Side-chain substitutions in an antibody Fv modelled against a LytTr domain

The target was the LytTr DNA-binding region from Gemmatirosa kalamazoonensis.

Target sequence: MYDPGTHFVMLHVEEIDWIEAAASYVRVHARDRVFVLRGTMSALEQRLDLRQFARIHRSTIVNVDRVREIRPERHGDYDIVLADGRTLRLGRAYRETLLGR

Starting Fv, numbered sequentially along each chain: VH: QVHLVQSGSELKKPGASVKVSCKASGYTSNDDSVKWVRQAPGQGLEWMGWINTDTGEPAYAQGFTGRFVFSLDTSVDTAFLEISSLKTEDTGIYYCATTEAILKGNTIQRIPFPIVWGRGTLVTVSS VL: QSVLTQPPSASGTPGQSVNISCSGSSSNIGSNYVYWYQQLPGTAPKLLIYRNNNRLSGVPDRFSGSKSDTSASLAISGLRSEDEADYYCATYDSSLGAALFGGGTKLTVL

A model of the two together, with the target as the first chain:
Amino acid sequence: MYDPGTHFVMLHVEEIDWIEAAASYVRVHARDRVFVLRGTMSALEQRLDLRQFARIHRSTIVNVDRVREIRPERHGDYDIVLADGRTLRLGRAYRETLLGR
Amino acid sequence: QVHLVQSGSELKKPGASVKVSCKASGYTSNDDSVKWVRQAPGQGLEWMGWINTDTGEPAYAQGFTGRFVFSLDTSVDTAFLEISSLKTEDTGIYYCATTEAILKGNTIQRIPFPIVWGRGTLVTVSS
Amino acid sequence: QSVLTQPPSASGTPGQSVNISCSGSSSNIGSNYVYWYQQLPGTAPKLLIYRNNNRLSGVPDRFSGSKSDTSASLAISGLRSEDEADYYCATYDSSLGAALFGGGTKLTVL
Repeated sequence: MYDPGTHFVMLHVEEIDWIEAAASYVRVHARDRVFVLRGTMSALEQRLDLRQFARIHRSTIVNVDRVREIRPERHGDYDIVLADGRTLRLGRAYRETLLGR
Repeated sequence: QVHLVQSGSELKKPGASVKVSCKASGYTSNDDSVKWVRQAPGQGLEWMGWINTDTGEPAYAQGFTGRFVFSLDTSVDTAFLEISSLKTEDTGIYYCATTEAILKGNTIQRIPFPIVWGRGTLVTVSS
Repeated sequence: QSVLTQPPSASGTPGQSVNISCSGSSSNIGSNYVYWYQQLPGTAPKLLIYRNNNRLSGVPDRFSGSKSDTSASLAISGLRSEDEADYYCATYDSSLGAALFGGGTKLTVL
């Protein structure tokens, strides 16, 4: 029986929807796939194209091409709605990474 | 910190059973597996098999289809290896391992061979 | 006994180069990517080389892998005492439907 977890998978970074922190790892979301990489959000942010990716929270990076809506919330907060309907929080310290575009 | 944390060493008599745990710290990839690898004292590495972390279905390499059972408890992100009717030749170090994705250039790649390894659990079976 | 055959031992002096061979068949090395692991004494294996000749991040560039036909080789240049370890090749065998480790090579740095 072939081990399905040992299939080689290659994903171009442009296929990424969003990325979240998970302890000493980051979780990369592309449609229904999740890839776990060792590293920090800051280190990953330095390796990604900032024209295509924006850090929107201490724990979240989003592919700007996947953003459908930037929804105002209470107290000057914003929610980021992705093309698939997922809602992410835009941290106050990170407003300019996305809104200043 | 190490992503996979294995339970401590075990000293057993022939005929007993042992259950080795392998706890994942943090989140795991979907459609992945935990691999189990044995290493007898002074010997090489042996693939024992794997368990799919999504379905819980185990697969065993030839020679490991009898007394060896892989299982999961997903509520605590832990894989288990149970060995029944222990024999002295079961003495060795038992590793759990899984893959990890890497970023290389403009691609995310999941390498189909283990990158993340537990530190190993020594099981000693002695009369 | 191992389907993937490695010499049981290899040696070199500091600063020299050494090659560790891994011989297989068309159903394993001939058809599938080769991986190389280093196992330092008392530790878990560490992946060095993936997909025949790619170094994992953090692996010194004095380690290199190659493959020709049904054989693979791990080359270590500029040998250092900390390179003293066991080395294993690994690959998938399409005929067996299973992953394989080579028998391992104990590298001694004299």

All structures and outcomes here came from computational prediction, and none was measured in an assay.

The first mutant, heavy N30T + heavy E100D, underperformed the starting design in silico. Heavy N30 had hydrogen-bonded to the backbone of target D32 and V34, whereas threonine bonded only to V34. The shorter aspartate kept the salt bridge to target R38 but lost contact with target Y25. Reduced reach at either position may have contributed, and the starting sequence remained the working design.

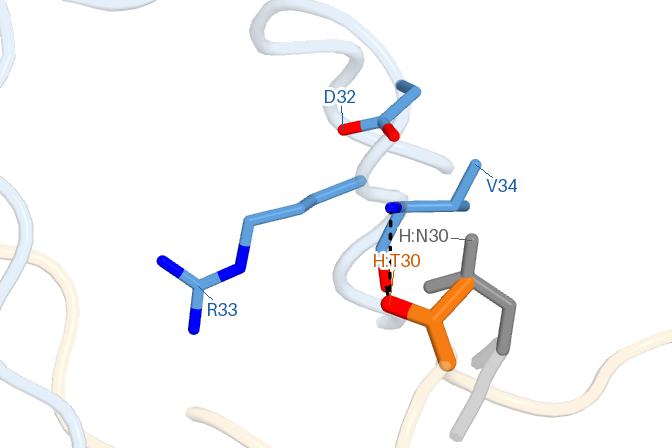
Heavy N30T beside target D32, R33 and V34, with the old side chain gray, the new one orange and target residues blue. Only one of the repeated predictions is pictured each time, with dashes for its possible hydrogen bonds; only those that persist from model to model count as bonds in the text.

Heavy L103N + light Y92M was predicted to diminish binding sharply. Heavy L103 had rested against target R47 and hydrogen-bonded to it through the backbone, while light Y92 only grazed target Y2. The mutant could not be placed reliably on the target. Asparagine may have been a poor replacement for leucine's nonpolar surface, although the two substitutions were not separated.

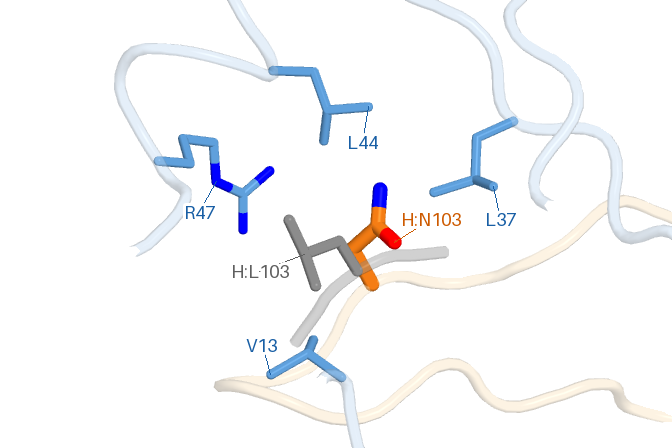
Heavy L103N, overlaid on the earlier pose, with target V13, L37, L44 and R47.

With heavy S29A + heavy R110M, the modelled interface was essentially unchanged. Alanine gave up the serine's hydrogen bond to the backbone of target V36. Methionine preserved both the main-chain bond to target V9 and the packing against V9 and F35, suggesting that these contacts did not require arginine's charge. Neither substitution was retained.

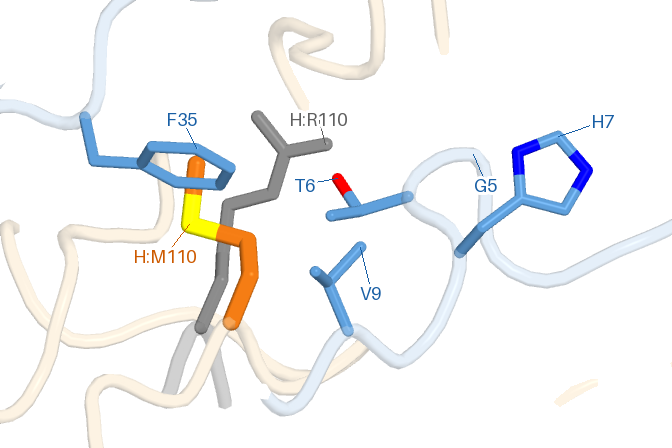
Heavy R110M with target G5, T6, H7, V9 and F35.

The modelled interface deteriorated severely with heavy T107P + heavy I108L, and no dependable complex emerged. Heavy T107 had lain against target M10 and H12. Heavy I108 had paired its backbone with target L11 and nestled among L11, I16, F35 and L37. Proline restricts the main chain and leucine branches differently from isoleucine, so either could have upset this close fit.

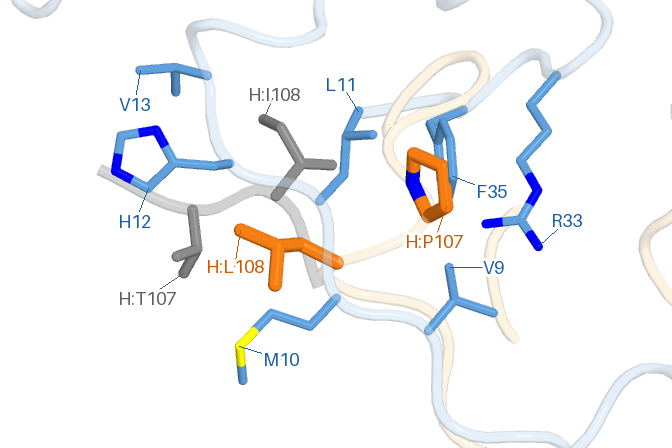
Heavy T107P + heavy I108L, overlaid on the earlier pose, with target V9, M10, L11, H12, V13, R33 and F35.

Heavy T107S + light Y92D also underperformed by a wide margin in silico, leaving the binding geometry unresolved. Serine lacks the methyl group and beta branch of threonine, which may have supported the contact with target M10 and an extended backbone. However, the aspartate simultaneously put a charge in place of an aromatic ring near target Y2, so the cause was uncertain.

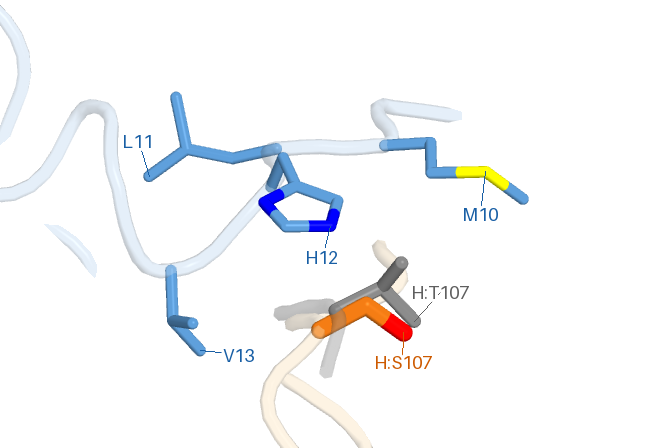
Heavy T107S, overlaid on the earlier pose, with target M10, L11, H12 and V13.

Heavy A59K + light Y92H was predicted to boost binding, and the pair entered the working design. Neither residue at heavy 59 touched the target consistently. Light H92 settled against target T6, replacing the tyrosine's marginal contact with Y2. Elsewhere, heavy D31 reached target Y2 and heavy I108 reached V28, while contacts with target H12 were lost. The smaller ring may have fitted better, though an indirect effect of the lysine remained possible.

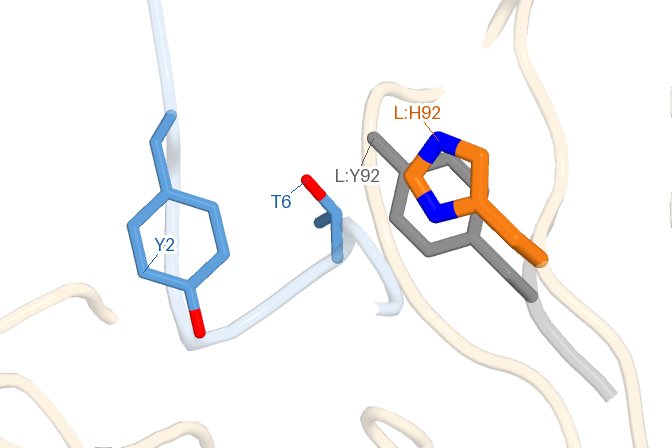
Light Y92H with target Y2 and T6.

Heavy T28S alone was predicted to diminish binding drastically, and the model found no convincing placement for the Fv. The threonine had only brushed target R27 and V36 in the working design, so its contacts did not explain so large a loss. Its methyl group may instead have helped to shape CDR-H1.

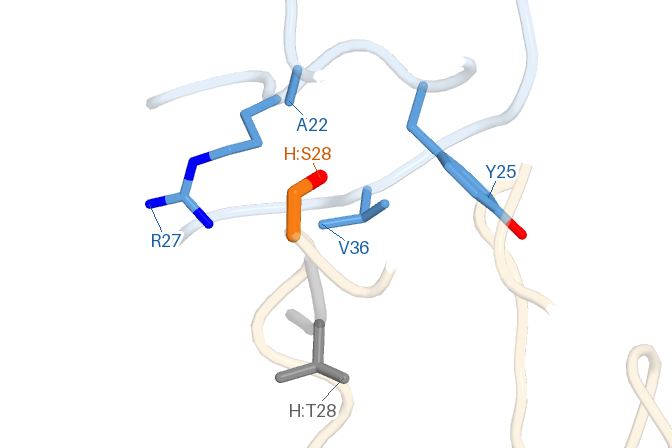
Heavy T28S, overlaid on the earlier pose, with target A22, Y25, R27 and V36.

Heavy N52R + heavy P112R underperformed the working design in silico. Heavy N52 had touched target P4, but its replacement found no lasting partner. Heavy P112 had fitted against target T6, H7 and F8; arginine kept F8 and hydrogen-bonded to the T6 backbone, but lost H7. The new bond apparently did not compensate for what the two long, flexible side chains gave up.

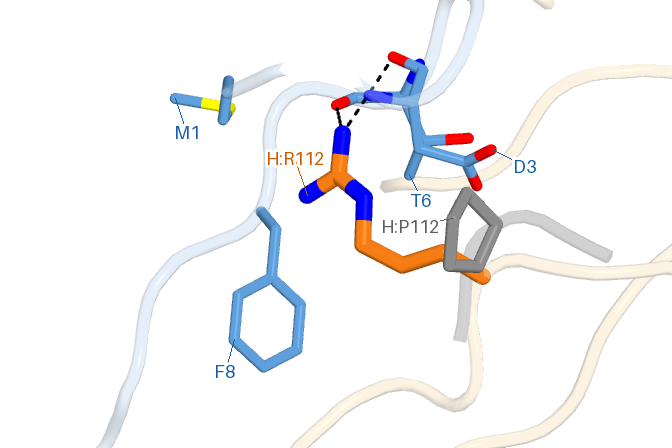
Heavy P112R with target M1, D3, T6 and F8, the earlier binder overlaid on the new pose.

The modelled interface also deteriorated with heavy P112L alone. Leucine contacted target Y2 and P4 in place of T6, H7 and F8, and heavy D31 and W50 lost their respective contacts with target Y2 and D3. Nonpolar character was evidently insufficient here. The compact proline ring probably held CDR-H3 in a shape that matched this target loop.

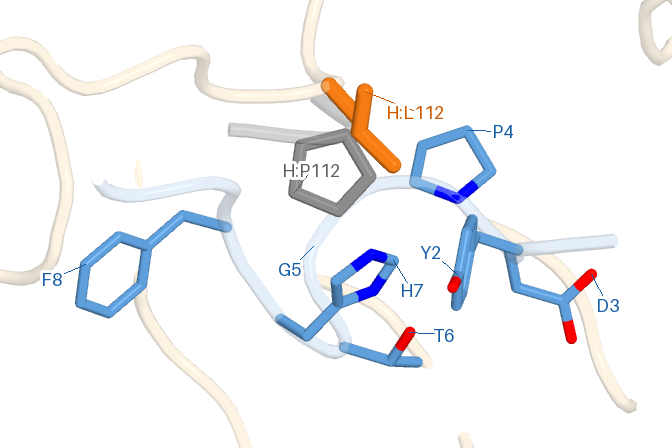
Heavy P112L with target Y2, D3, P4, G5, T6, H7 and F8.

Heavy I108V underperformed dramatically in silico and yielded no trustworthy complex. In the working design, isoleucine occupied a hydrophobic pocket formed by target L11, I16, V28 and F35. Valine keeps the beta branch but is one carbon shorter and probably left the pocket underfilled. Together with the earlier leucine-containing mutant, this suggested a need for both the size and the shape of isoleucine.

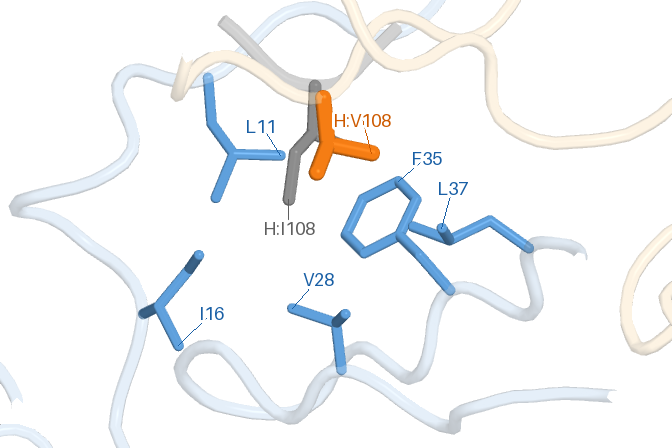
Heavy I108V, overlaid on the earlier pose, with target L11, I16, V28, F35 and L37.

Heavy R110V left predicted binding about level and was not adopted. Valine lost the arginine's hydrogen bond to target Y2, but maintained the backbone pairing with V9 and lay against V9 and F35. As with methionine, the position seemed tolerant, presumably because its main-chain bond survived the change of side chain.

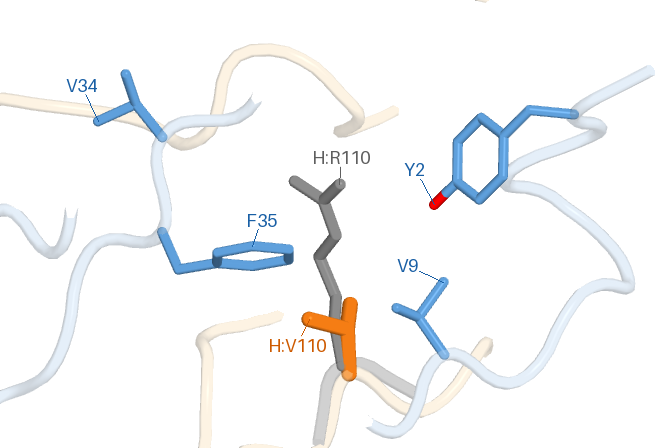
Heavy R110V with target Y2, V9, V34 and F35.

Heavy T107D + heavy P112K was predicted to diminish binding greatly, with no well-defined complex to inspect. Charged side chains replaced both the threonine beside target M10 and the proline against target T6, H7 and F8. Both surfaces may favor compact, uncharged partners, in keeping with earlier mutants, but the loss could not be divided between them.

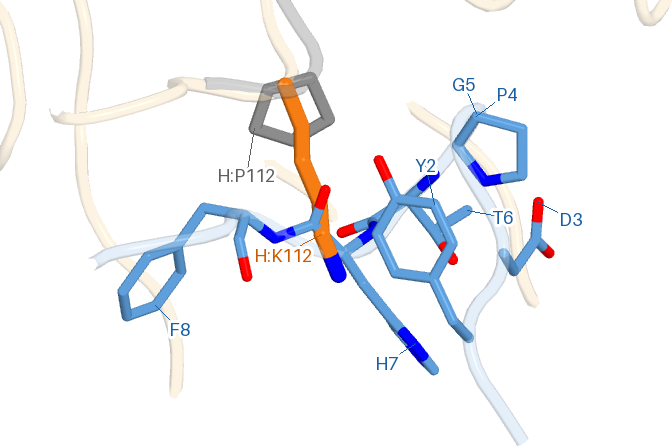
Heavy P112K, overlaid on the earlier pose, with target Y2, D3, P4, G5, T6, H7 and F8.

The modelled interface improved greatly with heavy T99V + heavy I111P, which became the working design. Heavy 99 made no persistent target contact before or after. Heavy I111 had only skimmed target F8, whereas proline sat against its ring. Light Y50 also gained contact with F8, and light R51 with target M10. Consecutive prolines may have stiffened CDR-H3 in a favorable conformation, although valine could have contributed from within the Fv.

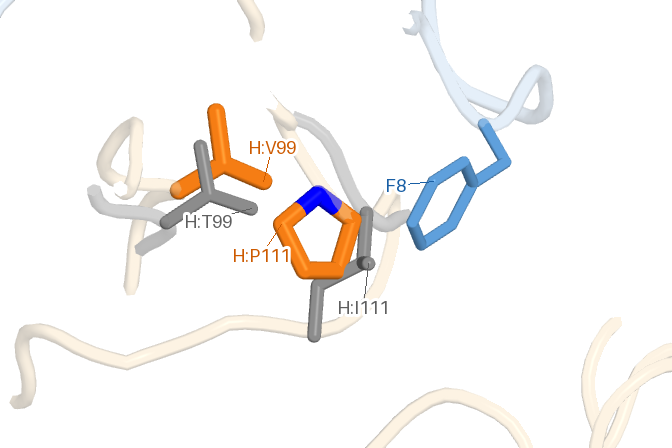
Heavy T99V + heavy I111P with target F8.

Heavy Y27V + heavy E100Y performed on a par with the working design in silico and was set aside. Valine contacted target A22, Y25 and R27, where the tyrosine had only grazed R27. Heavy Y100 lay against target Y25 and R38 but could not form the glutamate's salt bridge. Either that bridge was dispensable or the added packing offset its loss.

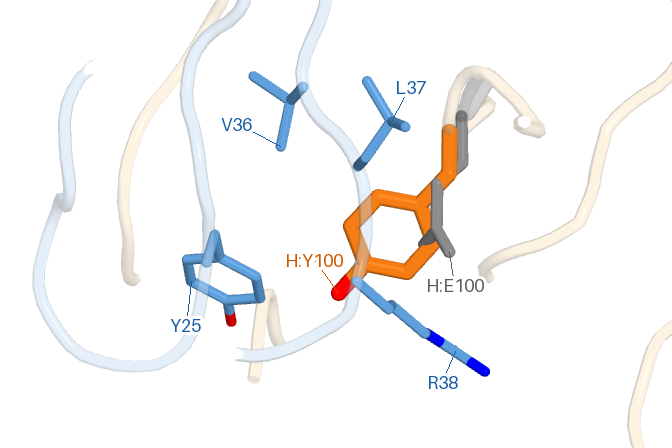
Heavy E100Y with target Y25, V36, L37 and R38.

Heavy Y27R + light Y50N was predicted to diminish binding. The arginine lay against target Y25, giving up the light touch on target R27 and bringing positive charge into its neighborhood. The asparagine scarcely reached target F8, which light Y50 had contacted well. Loss of this aromatic packing was a plausible cause, though it was not tested alone.

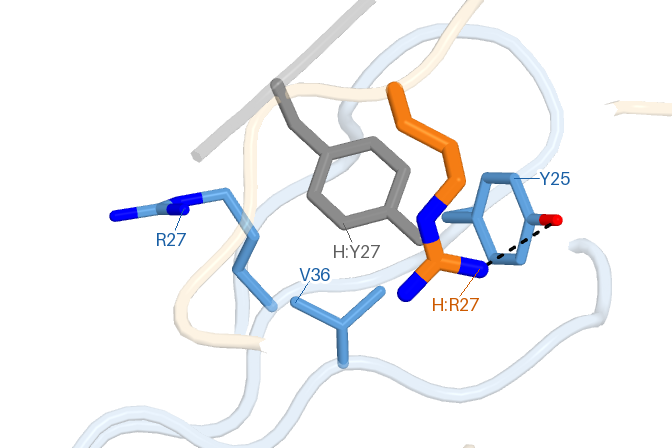
Heavy Y27R with target Y25, R27 and V36.

Heavy R110Q outperformed the working design in silico and was retained. In this background, the arginine had stood close to the like-charged target R33. Glutamine removed that charge while keeping the backbone bond to target V9 and the contact with F35, and heavy D32 gained a hydrogen bond to target Y2. Relief of repulsion may have helped, but uncharged methionine and valine had brought no gain in earlier backgrounds, so glutamine's polarity or the intervening substitutions probably mattered too.

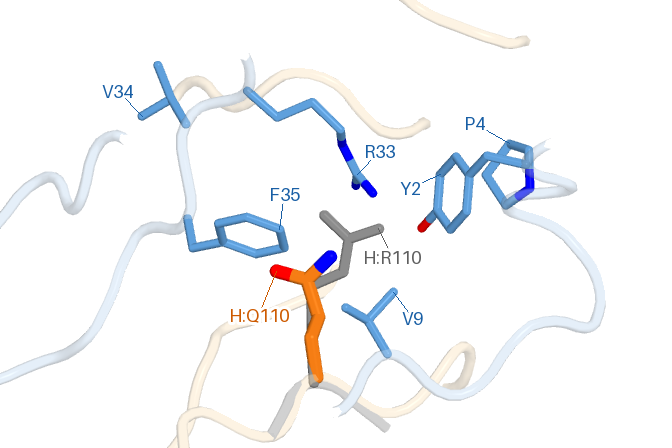
Heavy R110Q with target Y2, P4, V9, R33, V34 and F35.

This last mutant was the best design overall and far outperformed the starting Fv in silico, with a confidently modelled interface. It carried heavy A59K + heavy T99V + heavy R110Q + heavy I111P + light Y92H.

Final sequence: VH: QVHLVQSGSELKKPGASVKVSCKASGYTSNDDSVKWVRQAPGQGLEWMGWINTDTGEPKYAQGFTGRFVFSLDTSVDTAFLEISSLKTEDTGIYYCATVEAILKGNTIQQPPFPIVWGRGTLVTVSS VL: QSVLTQPPSASGTPGQSVNISCSGSSSNIGSNYVYWYQQLPGTAPKLLIYRNNNRLSGVPDRFSGSKSDTSASLAISGLRSEDEADYYCATHDSSLGAALFGGGTKLTVL

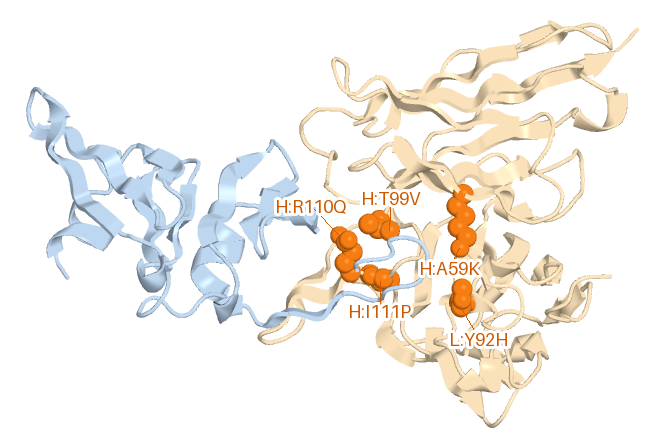
The whole final complex, with the target pale blue, the binder pale orange and side chains that differ from the start as orange spheres.

Taken together, the predictions favored a binder whose CDR-H3 ran along the target's main chain, with heavy N106, I108, Q110 and A101 making backbone bonds to target V13, L11, V9 and V36, respectively. The hydrophobic site at target L11 and I16 called for isoleucine at heavy 108. Threonine at heavy 107, beside target M10, and leucine at heavy 103, against target R47, also appeared worth preserving, although they were only ever replaced alongside other residues.

Around target T6, H7 and F8, the models preferred rings: prolines at heavy 111 and 112, tyrosine at light 50 and histidine at light 92. Heavy 110 accepted varied side chains and did best with neutral, polar glutamine near target R33. Heavy E100 supplied a salt bridge to target R38, though tyrosine was tolerated there in combination with heavy Y27V. The clearest changes to avoid, each unfavorable on its own in silico, were shortening heavy I108, removing the methyl group of heavy T28 and exchanging heavy P112 for a bulkier, more flexible residue.